The target is an archaeal AbiEi antitoxin C-terminal domain-containing protein, possibly represented here by a single domain. The binder is a nanobody, and both chains are numbered sequentially rather than by an antibody scheme.

Target sequence: MKKLELLRELAKVPVFSNKTVRDLTGKSGQYTRLVVHRMKREKLIREIERNKYTLHEDPLLIASSITWPSYISCWAALSHHHLTEQLPTAIHVVTTRSRKRREIEFGRARIVFIKTTPSRFFGFEKIQMGGLEVFMAEPEKALIDSALFHRASFSEISEMVEKNLESIDAEKLLDCLIRVGDGATARRFGYLLEHLGIESREKLGKFVGKSYTVLDYALPAGGRRDERWMVIDNVDPR

Starting nanobody: EVQLVESGGGVVQPGGSLRLSCVASRITSNLFMMAWYRQTPGNQRDWLATIFEGNYTLYADSVKGRFTVSRDNAKNTVYLQMNSLRPEDTALYYCRDESRDYWGQGTLVTVSS

Predicted complex (target, then binder):
Amino acid sequence: MKKLELLRELAKVPVFSNKTVRDLTGKSGQYTRLVVHRMKREKLIREIERNKYTLHEDPLLIASSITWPSYISCWAALSHHHLTEQLPTAIHVVTTRSRKRREIEFGRARIVFIKTTPSRFFGFEKIQMGGLEVFMAEPEKALIDSALFHRASFSEISEMVEKNLESIDAEKLLDCLIRVGDGATARRFGYLLEHLGIESREKLGKFVGKSYTVLDYALPAGGRRDERWMVIDNVDPR
Amino acid sequence: EVQLVESGGGVVQPGGSLRLSCVASRITSNLFMMAWYRQTPGNQRDWLATIFEGNYTLYADSVKGRFTVSRDNAKNTVYLQMNSLRPEDTALYYCRDESRDYWGQGTLVTVSS
Repeated sequence: MKKLELLRELAKVPVFSNKTVRDLTGKSGQYTRLVVHRMKREKLIREIERNKYTLHEDPLLIASSITWPSYISCWAALSHHHLTEQLPTAIHVVTTRSRKRREIEFGRARIVFIKTTPSRFFGFEKIQMGGLEVFMAEPEKALIDSALFHRASFSEISEMVEKNLESIDAEKLLDCLIRVGDGATARRFGYLLEHLGIESREKLGKFVGKSYTVLDYALPAGGRRDERWMVIDNVDPR
Repeated sequence: EVQLVESGGGVVQPGGSLRLSCVASRITSNLFMMAWYRQTPGNQRDWLATIFEGNYTLYADSVKGRFTVSRDNAKNTVYLQMNSLRPEDTALYYCRDESRDYWGQGTLVTVSS
């Protein structure tokens, strides 16, 4: 296989390894190490981490392929779905896998891995982006993940939901909250949705317990107590 | 439109085994995230297991070690092998395409003596 043909085949995947090169060329491990070394030296490929390389410069194209399984969520997913005009400062990747390094620098971007449980690993889709397959949280799950993992303040999430209510599937959001099963998160969204005129108590009322949770975990804890949801509303009512 | 059809349900004694199948049709040959659920009357559907493209699997704690999900890509089929069955495993079992949010019609499993 000629060098240009190899590069063309490698460009068809977001991330590749020495094994990928060996399988494509049918050559030895020694040959493979030489070829990869030369491509790195010539700046044709980038090393993401040990034995993980890419021809692509856009971190969104590669982030969900570094550790399998995983999906892009939080700010990057919210921005992808046009729920915010704010540009993400990091690309958050949700995975069921443990990682030694939770953050990777890739060019000027930070890729941040968030470990979750198997029961919470859902609500994403495979999409085409730049000719590649990328795993991206759906709008509803990106909102929930942002709250669950505290990657956006609940004030920011509330604003995104309010401004984009017609493009958010409320029944899907409620069903996702039930499946995630986090009481504080479910109550925060239930409180929000009810104030937006969306029936939420029928499905989420089971999460209302005896203790209060703060509505916005990023703000000081004082505020108005809501006994319907057992939430302390510490958010500026703007 | 994807169509999912479960089969293999039936009556089995406690401690027995059963293998469910879920055949997908009218698809683009991409079953990248398939799952099994079960439902008892008056309750929500409970997630049991997920299988991804490449055969990575996830299990609910309640069935880990007893149930095994697998797939045959050539047949567009996902399987649930259920071992050491208990009366509380009696339920309507569904498969779901998690990426397209499509459900099968369900197949009934009854575990009783």

The site on the target comprises strand residues F124, E125, K126, E133 and F135, loop residues W68, P69, T96, R97 and F121, and helix residues P118, S119 and R179. All structures and outcomes described here are computed predictions, not measurements. Each step makes one substitution in the reference, the best design so far.

## Step 1: E53Q

When E53Q is introduced into CDR2, predicted binding declines sharply. E53 forms a salt bridge with the target's K126, whereas the variant cannot be placed reliably. Glutamine is similar in size but neutral, which suggests that the charge matters.

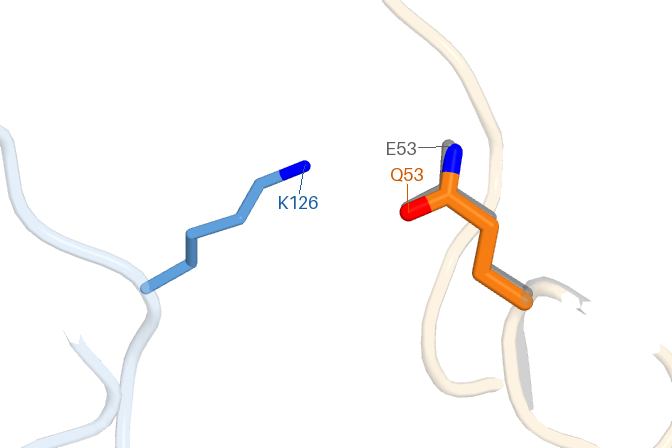
E53Q is overlaid on the earlier pose near K126, with the old side chain gray, the new one orange and target residues blue. Here and below, any dashes link polar atoms that lie close in one sampled model; a bond that most other predictions lack is treated as absent in the text.

## Step 2: Y56Q

The binder is modified by Y56Q in CDR2, and its predicted affinity falls steeply. Y56 lies against the target's P69 and R97 and hydrogen-bonds to T96. No dependable pose emerges with glutamine, which can form hydrogen bonds but probably cannot replace the ring's flat surface.

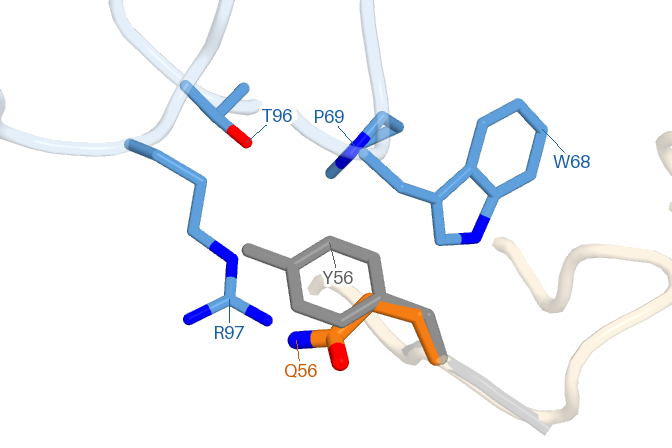
Y56Q is overlaid on the earlier pose beside target W68, P69, T96 and R97.

## Step 3: L58I

L58I, applied to CDR2, yields a much looser binder in the prediction. L58 rests on the target's T96, P118 and F121, while the variant's placement is uncertain. Isoleucine is equally large but branches nearer the backbone, so shape appears to matter here.

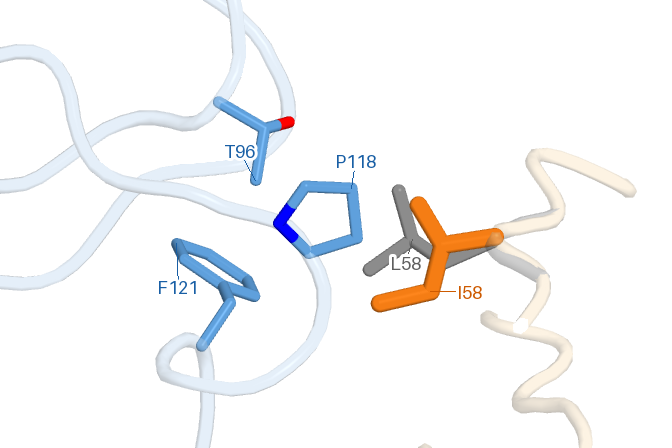
L58I is overlaid on the earlier pose beside target T96, P118 and F121.

## Step 4: F52W

With F52W in CDR2, modelled binding weakens greatly. F52 sits among the target's aromatic W68, F121 and F124, and the variant has no well-defined binding mode. Tryptophan's larger ring system may not fit this space.

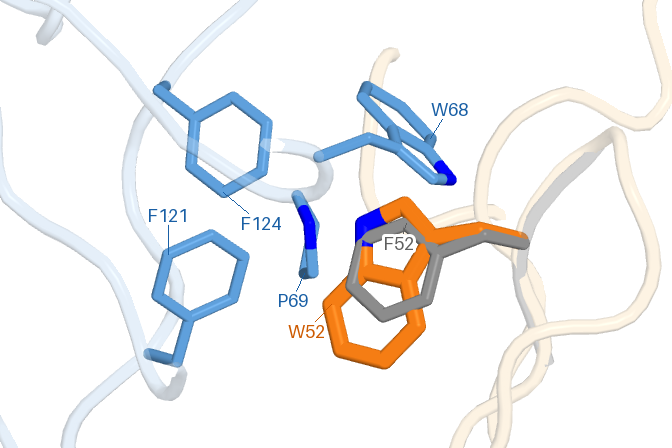
F52W is overlaid on the earlier pose among target W68, P69, F121 and F124.

## Step 5: F32D

After F32D in CDR1, expected affinity drops sharply. F32 covers the target's F124, K126 and F135, but the aspartate variant docks without confidence. A short, charged side chain is probably a poor partner for the two target rings, even with a lysine nearby.

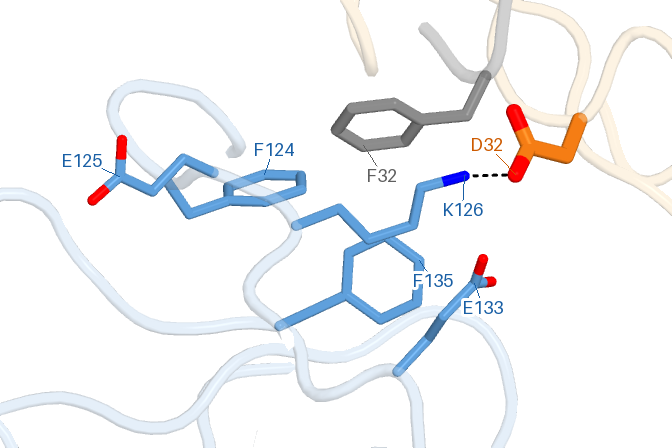
F32D is shown with target F124, E125, K126, E133 and F135.

## Step 6: Y56N

Y56N gives a far weaker predicted binder. Tyrosine's packing on the target's P69 and R97 and its hydrogen bond to T96 give way to an uncertain pose. As with glutamine, an amide seems unable to stand in for the ring.

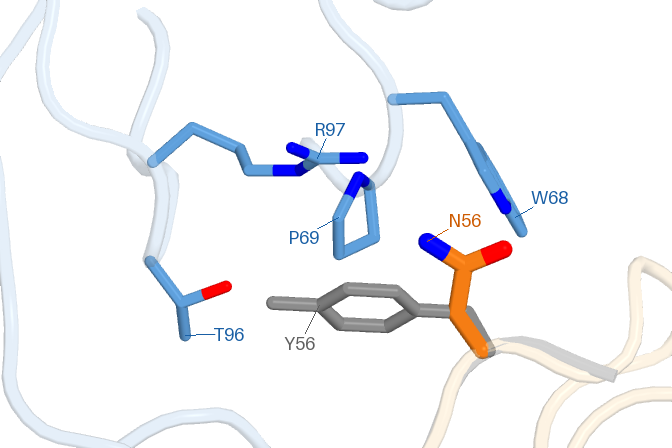
Y56N is overlaid on the earlier pose beside target W68, P69, T96 and R97.

## Step 7: N30T

When N30T is introduced into CDR1, predicted binding declines. N30 has no consistent contact with the target, and the variant is not reliably positioned, so the contacts do not explain the loss.

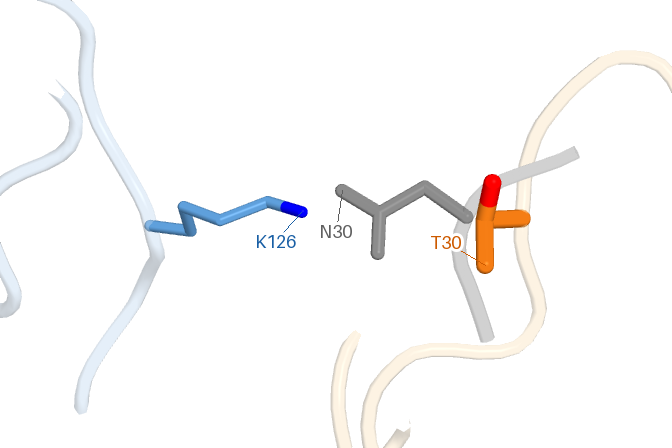
N30T is shown with target K126.

## Step 8: F32W

The binder is modified by F32W, and its computed affinity rises. W32 keeps phenylalanine's contacts with the target's F124, K126 and F135 and also reaches E125. The broader ring plausibly covers more of this strand surface. This variant becomes the reference.

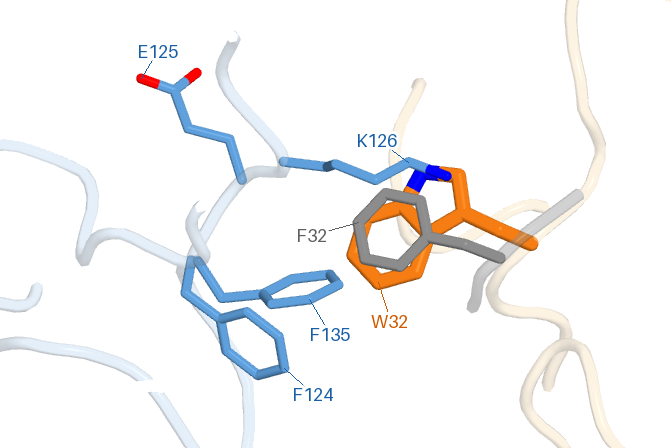
F32W is shown against target F124, E125, K126 and F135.

## Step 9: Y59F

Y59F, applied to CDR2, yields a binder predicted to be about equivalent to the reference. Both tyrosine and phenylalanine only graze the target's P118, so the hydroxyl appears to contribute little. The reference keeps Y59.

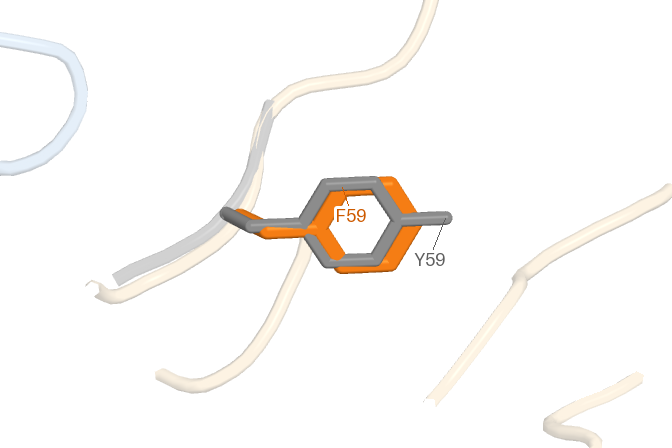
Y59F is shown with no target residue close enough to draw.

## Step 10: Y56N

With Y56N now placed in the W32 background, modelled binding again declines steeply. In this reference Y56 still packs against the target's P69 and R97 but lacks the hydrogen bond to T96. The variant once more has no reliable pose, which points to ring packing as tyrosine's main contribution.

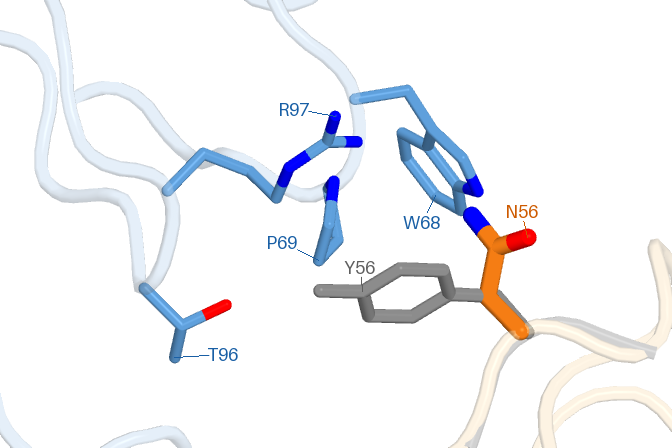
Y56N is overlaid on the earlier pose beside target W68, P69, T96 and R97.

## Step 11: F52I

After F52I, expected affinity increases. I52 retains contact with the target's W68 and F121, gives up F124 and reaches P69. The backbone of binder E53 also gains a hydrogen bond to W68. Given the loss with tryptophan, a compact hydrophobic side chain may let CDR2 settle closer to the target. The new reference carries W32 and I52.

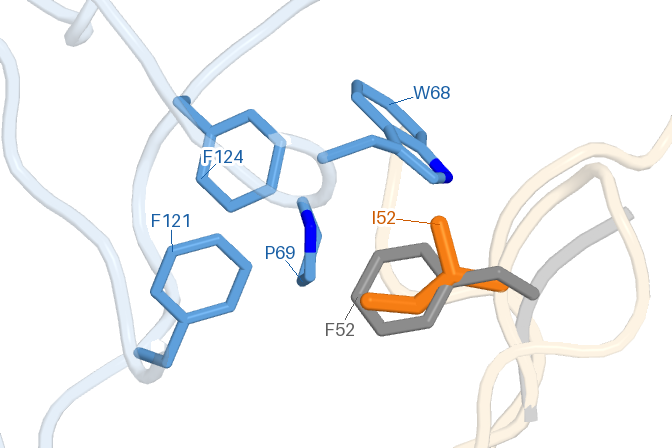
F52I is shown among target W68, P69, F121 and F124.

## Step 12: W32V

W32V yields a much looser predicted binder. W32 spans the target's F124, E125, K126 and F135, whereas the valine variant finds no convincing placement. Valine is hydrophobic but small, so the series at this position suggests a need for broad aromatic surface.

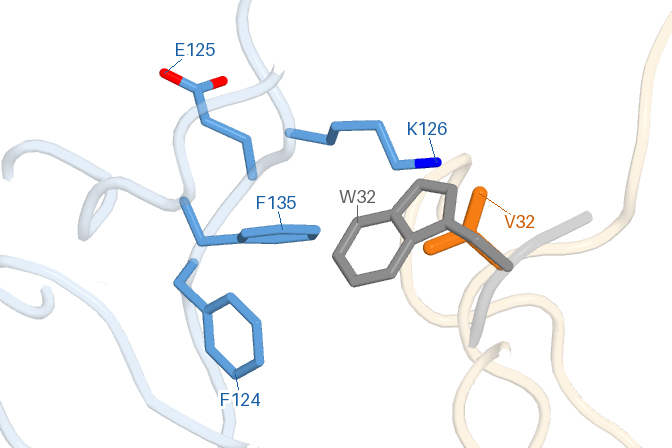
W32V is overlaid on the earlier pose beside target F124, E125, K126 and F135.

## Step 13: E98Y

When E98Y is introduced into CDR3, computed binding declines sharply. E98 forms a salt bridge with the target's R179, while Y98 leans on F122 instead, and binder Y56 gains contact with W68. The added packing apparently does not compensate for the lost charge pair.

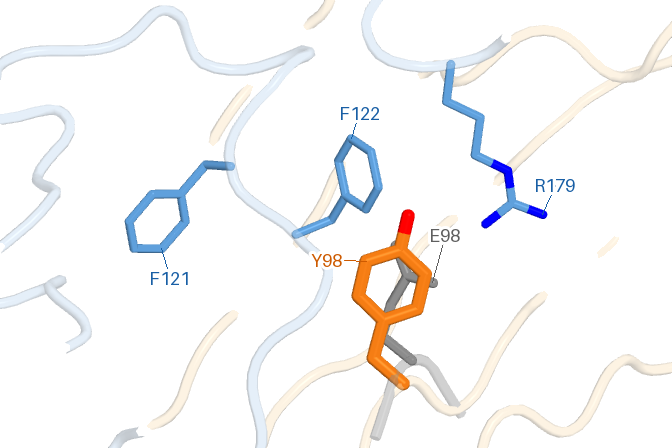
E98Y is shown with target F121, F122 and R179.

## Step 14: L58F

The binder is modified by L58F, and its predicted affinity falls greatly. F58 keeps leucine's contacts with the target's T96, P118 and F121 and adds P69. Nearby, binder Y56 loses the target's R97 and meets W68. The bulkier ring may push Y56 out of a more favorable position.

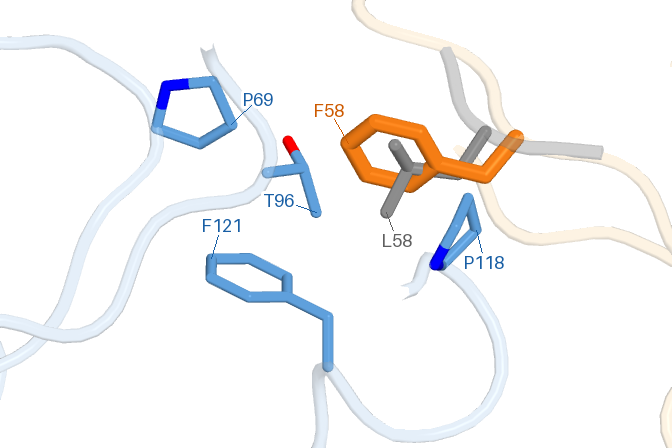
F58 from the L58F substitution is shown with target P69, T96, P118 and F121.

## Step 15: L58M

L58M, applied to the reference, yields a looser binder in the model, though the loss is smaller than with phenylalanine. M58 still touches the target's P118 and F121 but no longer T96. Its flexible, unbranched chain may adapt to the space without filling it as leucine does.

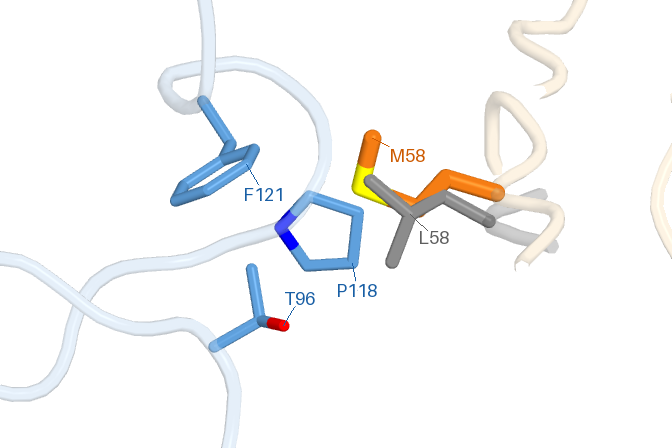
L58M is shown with target T96, P118 and F121.

## Step 16: R96E

With R96E in CDR3, predicted binding holds roughly steady. Binder R96 lies near the target's R179, a potentially repulsive pairing. The variant adopts a different pose, in which E96 packs against the target's K19 and forms salt bridges with K19 and R22. The result therefore does not show whether relieving the repulsion helps at the original site. The reference keeps R96.

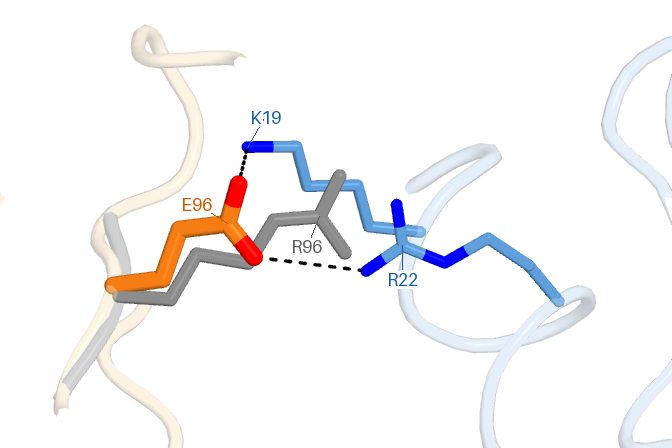
R96E is shown with target K19 and R22, with the old binder overlaid on the new pose.

## Step 17: N30D

After N30D in CDR1, expected affinity rises. N30 only brushes the target's K126, whereas D30 forms a salt bridge with it. The aspartate also lies near the target's negatively charged E133, but the attraction appears to outweigh that repulsion. Neutral threonine, which fared worse at this position, offers no such pairing. This variant becomes the reference.

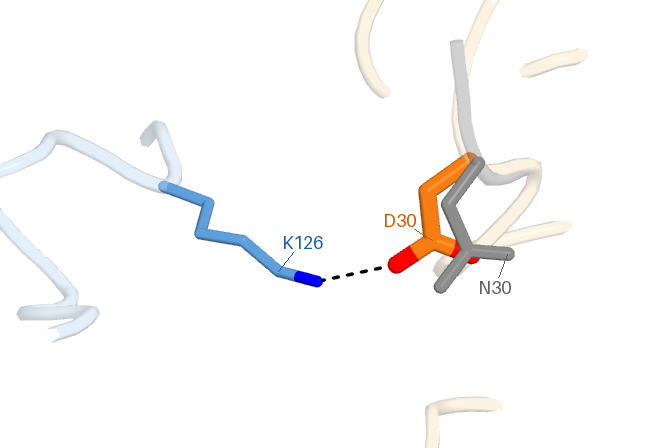
N30D is shown with target K126.

## The resulting design

The best design overall combines N30D, F32W and F52I. Its interface is modelled with confidence, and it is predicted to bind far better than the starting nanobody.

Final nanobody: EVQLVESGGGVVQPGGSLRLSCVASRITSDLWMMAWYRQTPGNQRDWLATIIEGNYTLYADSVKGRFTVSRDNAKNTVYLQMNSLRPEDTALYYCRDESRDYWGQGTLVTVSS

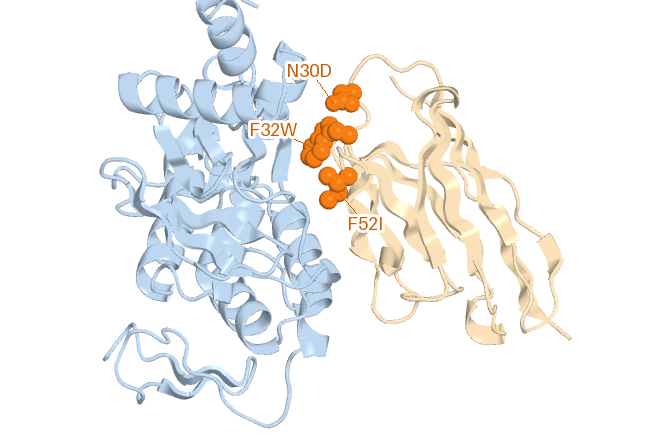
The whole final complex is shown with the target pale blue, the binder pale orange and the side chains that differ from the start as orange spheres.

## What the target wants from a binder

The predictions favor hydrophobic side chains sized to each part of the site. Binder position 32 does best with a large aromatic, tryptophan, across the target's F124, E125, K126 and F135. Position 52 prefers compact isoleucine against W68 and F121. Position 56 favors tyrosine over P69 and R97, and position 58 favors leucine against T96, P118 and F121.

The predictions also favor acidic residues facing the target's basic ones: binder D30 and E53 at K126, and E98 at R179. Binder M33 on F124, W47 on P118 and S119, and the hydrogen bond from Y37 to R179 complete the modelled interface, although these positions are untested. Position 59 tolerates loss of its hydroxyl, and the best charge at position 96 remains unresolved.

The changes to avoid, according to the predictions, are small side chains at 32, amides at 56, extra bulk at 52, threonine at 30, loss of the negative charge at 53 or 98, and replacement of L58, even by a hydrophobic residue of similar size.